Student: The target is NADH dehydrogenase [ubiquinone] 1 alpha subcomplex assembly factor 3.

Target sequence: MDMLGQTPAPSTSVDICSSDGFKLNSGVSIYDGNGVLLVGGEAFAWQPWGPELRLVNAKGQWEVSEEAFAVLDLLWPRPDLLILGLGPEMRPLSPAMRRYLGSLGLRVEVLDTRNAASQFNMLATERGVDEVAAALIPIGWREGIGANYD

Starting binder: MTEEEVEEIIKSVPKKKTGVKIRPADGSPLTKEEVLRLIKDLAKGDNKEIAEVIVDKAFEEAGGDDAQFLLMAVKAIKAFKKYLEEEKKKQ

A model of the two together, with the target as the first chain:
Amino acid sequence: MDMLGQTPAPSTSVDICSSDGFKLNSGVSIYDGNGVLLVGGEAFAWQPWGPELRLVNAKGQWEVSEEAFAVLDLLWPRPDLLILGLGPEMRPLSPAMRRYLGSLGLRVEVLDTRNAASQFNMLATERGVDEVAAALIPIGWREGIGANYD
Amino acid sequence: MTEEEVEEIIKSVPKKKTGVKIRPADGSPLTKEEVLRLIKDLAKGDNKEIAEVIVDKAFEEAGGDDAQFLLMAVKAIKAFKKYLEEEKKKQ
Repeated sequence: MDMLGQTPAPSTSVDICSSDGFKLNSGVSIYDGNGVLLVGGEAFAWQPWGPELRLVNAKGQWEVSEEAFAVLDLLWPRPDLLILGLGPEMRPLSPAMRRYLGSLGLRVEVLDTRNAASQFNMLATERGVDEVAAALIPIGWREGIGANYD
Repeated sequence: MTEEEVEEIIKSVPKKKTGVKIRPADGSPLTKEEVLRLIKDLAKGDNKEIAEVIVDKAFEEAGGDDAQFLLMAVKAIKAFKKYLEEEKKKQ
């Protein structure tokens, strides 16, 4: 029986990437300018940015608070791979960010969000939702503004 | 690892908002059951009772703040994992 967030057959996957969110294969929609974390078949609306929280540092590198990834630290065992979609375009991770994610035992694939969602869907189907996770910023995200333009 | 040690760890987490927002994608509040599902194999077998204590106490201490609940659970689970690794070394 499929109660909440259950879709019987398919693993959780991303059907639509929009400027202000996502639509998932379960029928769940995120339209409020939030990103999404996809972990273990679960999905979370996720906003690692805010008025005092930037995603891109002065060197143009992606770097966020470690708390943004706290949910990954709960997983035991952890997935092998985190697919990270950085919004409208990819950019390098800061060295600190790479070290932190590596300390969790994760390989990290960094892409723009559209490509990241496509890659996650393919790998989750091939390997299962327990072996790959995704963290995706909306394609409409802009530093200082977010992804909810109203 | 005792319930008192769990409570001490959970209460050590600052109550300040982190600024990072996270919640279940369907808009519902984060539940104890969902967190137990995330910790997977740790919430099974011999470890189940302490994992449930951690989640219960973190949920109660967080007072309805999902980000605080998650951070408190993370800190206590990390300590429990470290405890388990240390117990293995004694064998």

Tutor: All structures and effects on binding discussed here come from computational prediction, not laboratory measurement.

Student: The first change is E34I. In the binder's second helix, Glu34 lies against target Phe44 and near target Glu42. Is the change beneficial?

Tutor: Yes, it is predicted to be highly beneficial, and this becomes the current lead. Ile34 contacts both residues, and binder Pro24 and Leu30 also reach Phe44. It probably helps to remove repulsion between two acids while giving the aromatic ring a nonpolar neighbour.

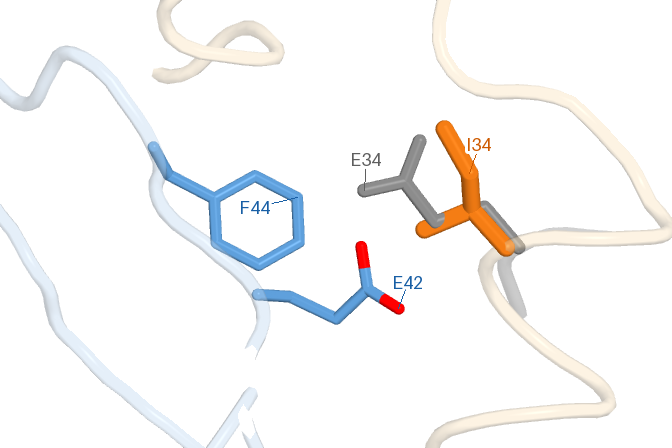
E34I beside target Glu42 and Phe44, with the old side chain gray, the new one orange and target residues blue. Throughout, dashed lines are the polar contacts of just the one model drawn; the text follows the consensus of the predictions, so the two can differ.

Student: Binder Asp41 touches target Trp76 and Pro77, while binder Ala73 grazes target Leu74. Is D41T with A73K likely to gain or lose affinity?

Tutor: It is predicted to lose a great deal. Thr41 keeps a backbone hydrogen bond to Trp76 but leaves Pro77. Lys73 presses against Leu74, which loses contact with binder Leu38. A charge crowding that nonpolar spot may be responsible, though the two changes aren't separated.

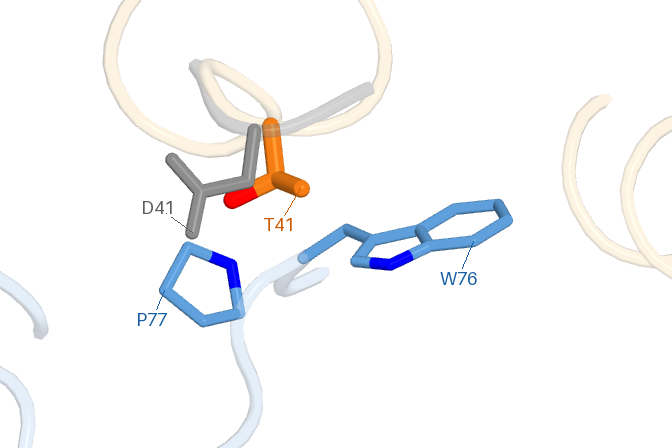
D41T beside target Trp76 and Pro77.

Student: On the binder's strand, Arg23 forms a salt bridge with target Asp32 and a backbone hydrogen bond with target Ala45. How does R23T alter recognition?

Tutor: Predicted recognition is unchanged, so the lead stays. Thr23 keeps only the backbone bond, suggesting the salt bridge is dispensable.

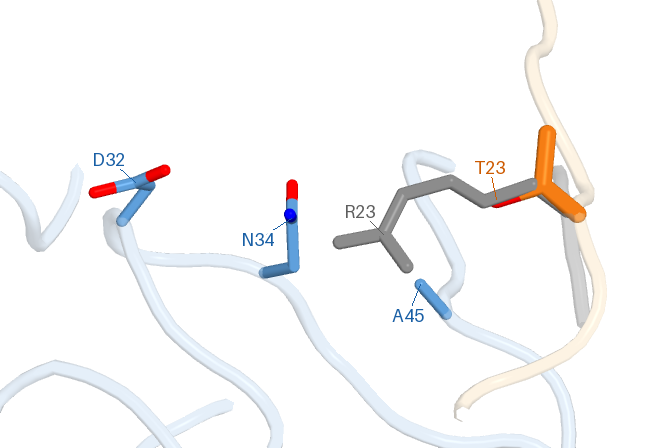
R23T with target Asp32, Asn34 and Ala45.

Student: Binder loop residue Ala25 nestles against target Ile30, Ala43 and Phe44. Would swapping to A25V improve the current lead?

Tutor: No, it is a predicted setback. Val25 adds target Val28, but binder Asp26 loses that contact, and binder Pro24 and Leu30 leave Phe44. The branched side chain may displace its neighbours.

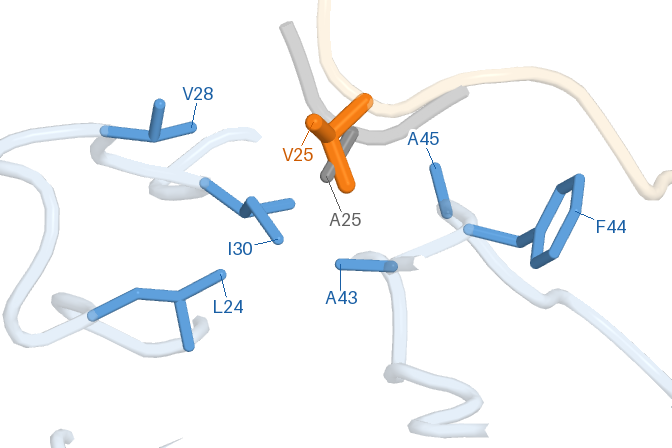
A25V among target Val28, Ile30, Ala43 and Phe44.

Student: Ile22, on the binder's strand, touches target Phe44. What does I22W do to affinity?

Tutor: It leaves predicted affinity about the same. Trp22 meets target Glu67 instead, and binder Val35 reaches target Leu74, perhaps offsetting the lost contact.

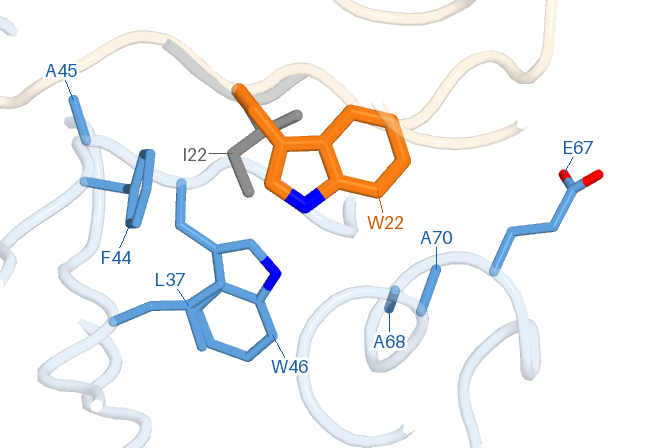
I22W near target Phe44, Trp46 and Glu67.

Student: Next, R23T returns with A67L, in the binder's fourth helix, where Ala67 has no steady target contact. I only have budget for improved binding. Does the pair qualify?

Tutor: It qualifies: predicted binding rises, and both changes join the lead. Thr23 keeps its backbone bond, and Leu67 just brushes target Glu67. Binder Thr18 now hydrogen-bonds to Glu67, and binder Ile22 gains target Leu37 and Trp46. Since R23T alone is neutral, A67L or the combination seems responsible, possibly by adjusting how the binder sits.

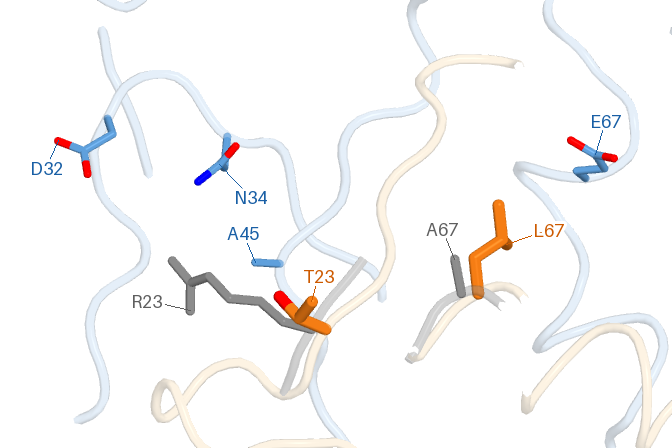
R23T and A67L with target Asp32, Ala45 and Glu67.

Student: Val74, in the binder's fourth helix, rests on target Asp73 and Leu74. Can V74T be regarded as beneficial?

Tutor: No, it is predicted to be inconsequential. Thr74 keeps both contacts, probably because threonine and valine have similar shapes.

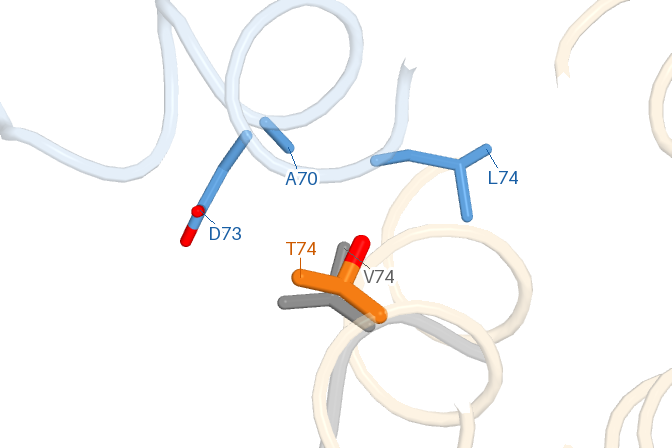
V74T beside target Ala70, Asp73 and Leu74.

Student: Ile10, in the binder's first helix, makes no lasting target contact. Would I10V gain or lose affinity?

Tutor: Likely neither; computed affinity holds. Val10 also stays clear of the target, so trimming it presumably matters little.

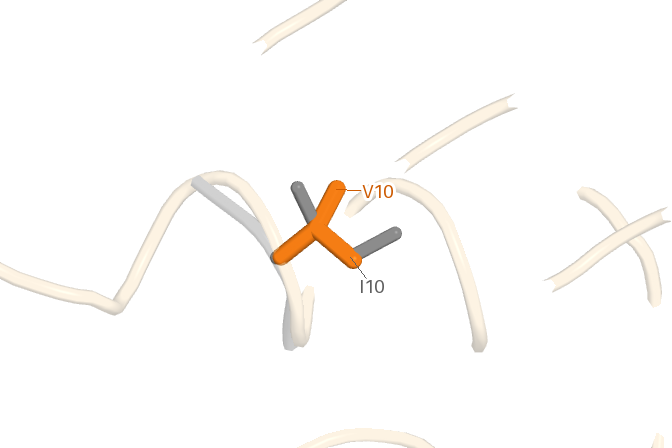
I10V, with no target residue close enough to draw.

Student: Asp41, in the binder's second helix, touches target Pro77 and bonds to the backbone of target Trp76. How does D41I alter recognition?

Tutor: Modelled recognition stays level. Ile41 preserves these contacts, although binder Thr18 loses its bond to target Glu67. Position 41 bonds through its main chain, which may explain the tolerance.

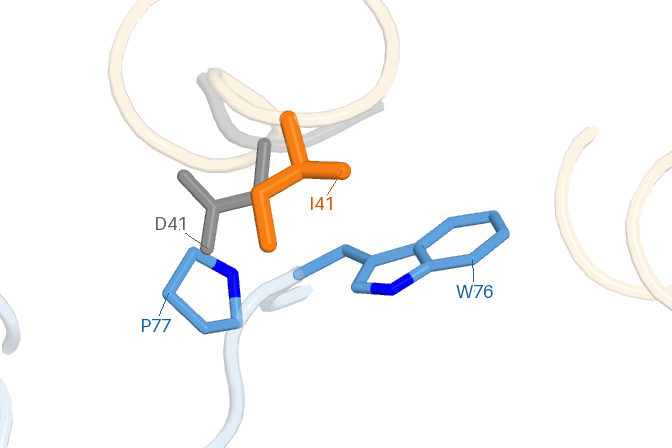
D41I beside target Trp76 and Pro77.

Student: Binder Ile22 now sits among target Leu37, Phe44, Trp46, Ala68 and Val71. Would I22R improve on the current lead?

Tutor: No, the prediction is a severe setback. Arg22 only skims target Ala45 and Gln47, the binder shifts position, and its Lys21 loses a backbone bond to Gln47. The hydrophobic pocket probably cannot accommodate a charge.

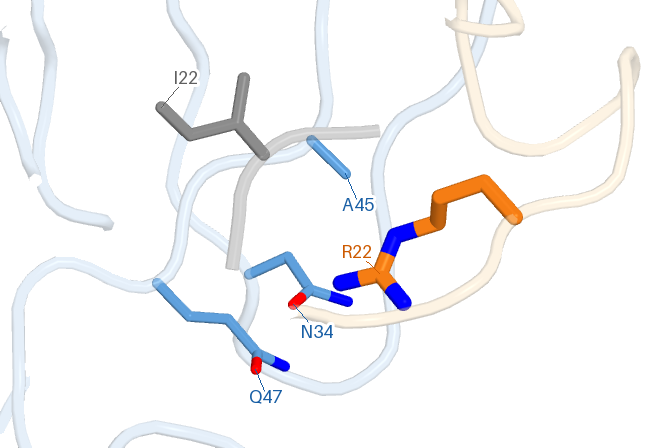
I22R near target Asn34, Ala45 and Gln47, with the old binder overlaid on the new pose.

Student: Binder Ala25 touches target Ala43 and Phe44. Leu38, in the binder's second helix, touches target Glu42, Phe44, Val71, Leu74 and Leu75. What does A25G with L38D do to affinity?

Tutor: Expected affinity hardly moves. Both positions lose Phe44, and Asp38 also leaves Val71 and brings a like charge near Glu42. Their backbone bonds survive, but the contacts don't explain why the cost is so small.

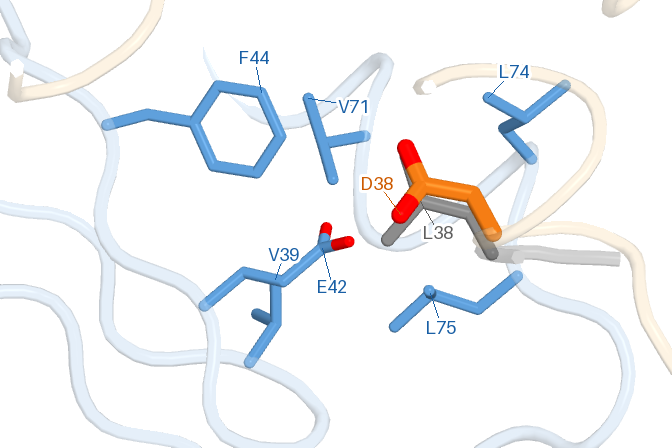
L38D among target Glu42, Phe44, Val71, Leu74 and Leu75.

Student: Ile77, in the binder's fourth helix, lightly contacts target Leu74 and Trp76. Does I77L earn a place in my budget?

Tutor: It doesn't; predicted binding is flat. Leu77 grazes only Leu74, and exchanging similar residues at such a light contact plausibly matters little.

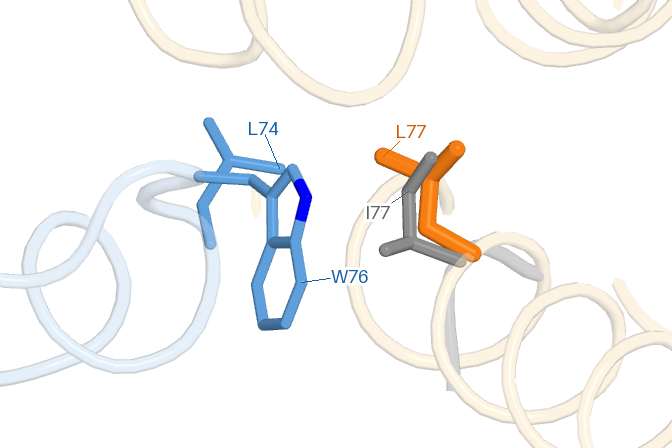
I77L near target Leu74 and Trp76.

Student: Binder Lys21 pairs its backbone with target Gln47, and binder Ile39 leans on target Leu74. Is K21S with I39L beneficial?

Tutor: No, it is modelled as inconsequential. Ser21 and Leu39 keep those contacts, while others nearby come and go. The backbone pairing apparently doesn't need lysine.

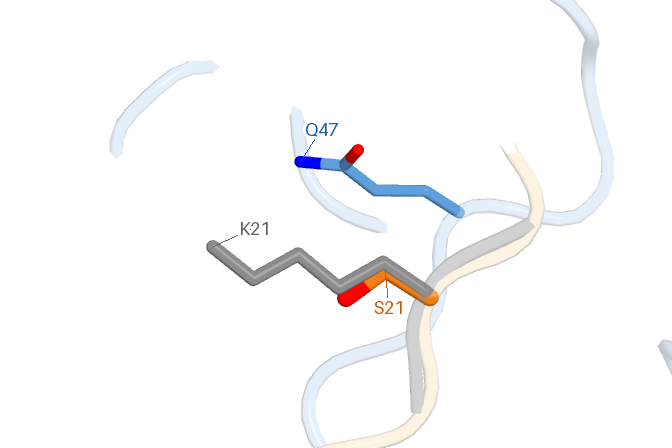
K21S beside target Gln47.

Student: Back to binder Val74, against target Asp73 and Leu74. Should V74K gain or lose affinity?

Tutor: Neither, by the prediction. Lys74 keeps both contacts and adds a salt bridge to Asp73. The cost of shedding water from the charges may cancel their attraction.

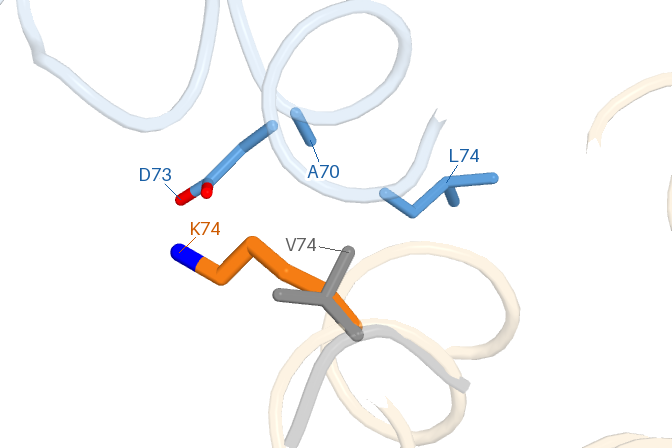
V74K with target Ala70, Asp73 and Leu74.

Student: Binder Leu38 spans the target patch around Phe44 and Val71, and binder Leu71, in the fourth helix, touches target Glu67. How does L38R with L71F alter recognition?

Tutor: Predicted recognition worsens. Arg38 forms a salt bridge with target Glu42 but leaves Phe44 and Val71, while Phe71 adds target Ala70. Binder Ile22 loses target Leu37 and Trp46. That loosening may matter more than charge at 38, given the neutral round containing L38D, but neither change can be blamed alone.

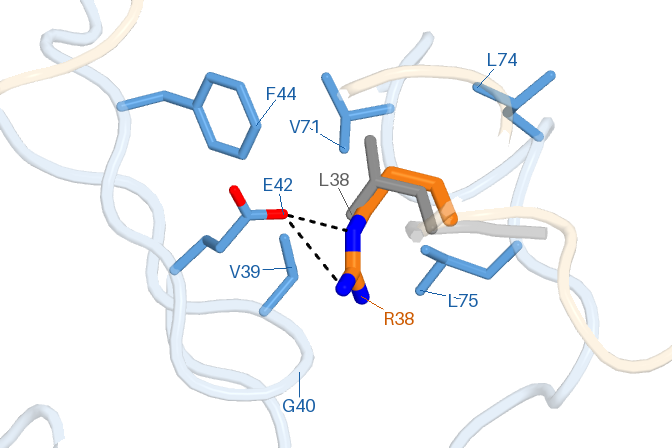
L38R among target Glu42, Phe44, Val71, Leu74 and Leu75.

Student: Binder loop residue Lys16 makes a salt bridge with target Glu67. Would switching to K16S improve the current lead?

Tutor: Yes, it is a predicted improvement and is carried forward. Ser16 hydrogen-bonds to Glu67, and binder Thr18 gains target Ser65. The shorter side chain may let the loop settle closer.

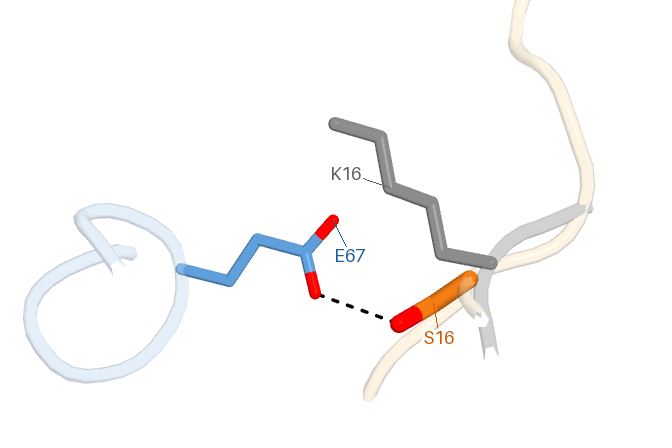
K16S beside target Glu67.

Student: Binder Asp41 still lies against target Trp76 and Pro77. What does D41Y do to affinity?

Tutor: It leaves predicted affinity alone. Tyr41 retains both contacts and the backbone bond. With isoleucine also tolerated here, A73K looks the likelier cause of the loss in the second round, though threonine is never tried alone.

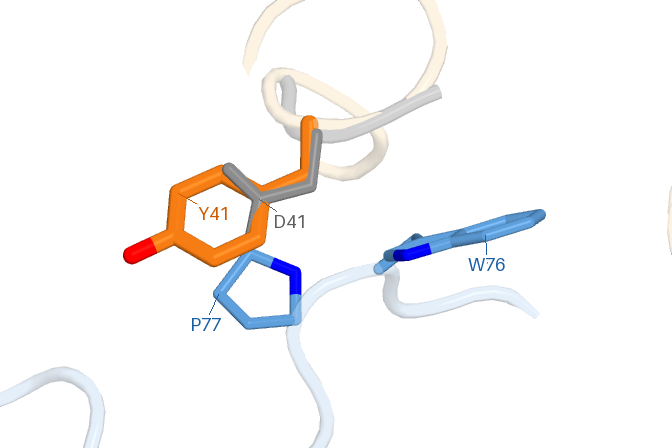
D41Y beside target Trp76 and Pro77.

Student: Which design comes out best overall?

Tutor: The one carrying K16S, R23T, E34I and A67L, which is predicted to bind far better than the start.

Its sequence: MTEEEVEEIIKSVPKSKTGVKITPADGSPLTKEIVLRLIKDLAKGDNKEIAEVIVDKAFEEAGGDDLQFLLMAVKAIKAFKKYLEEEKKKQ

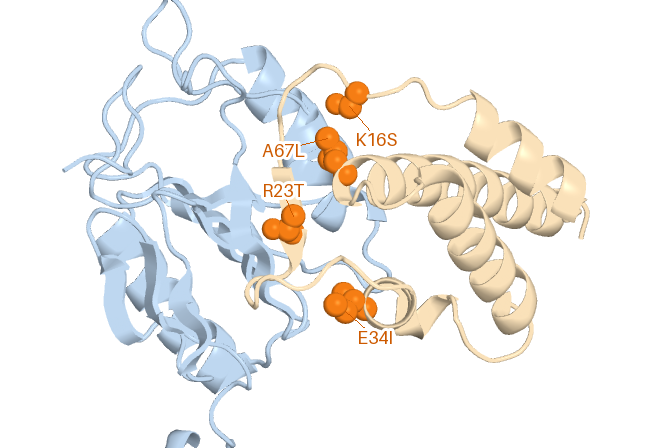
The final complex, with the target pale blue, the binder pale orange and side chains that differ from the start as orange spheres.

Student: What does this target want from a binder?

Tutor: The predictions favor nonpolar side chains over the target's Phe44, Trp46, Val71 and Leu74 surface, supplied by binder Ile22, Ile34, Leu38 and Ile39, although position 38 accepts aspartate in one pairing. Around these, binder positions 21, 23, 25 and 41 make backbone bonds to target Gln47, Ala45, Ala43 and Trp76, respectively. Side chains can vary there, but 25 does best kept small. Near target Glu67, the predictions favor a short polar residue at binder position 16 and, alongside Thr23, leucine at 67.

They argue against binder glutamate at 34, arginine at 22 and valine at 25, and against the pairs D41T with A73K and L38R with L71F. Extra salt bridges bring no predicted gain in these variants, so preserving the nonpolar packing and backbone pairing comes first.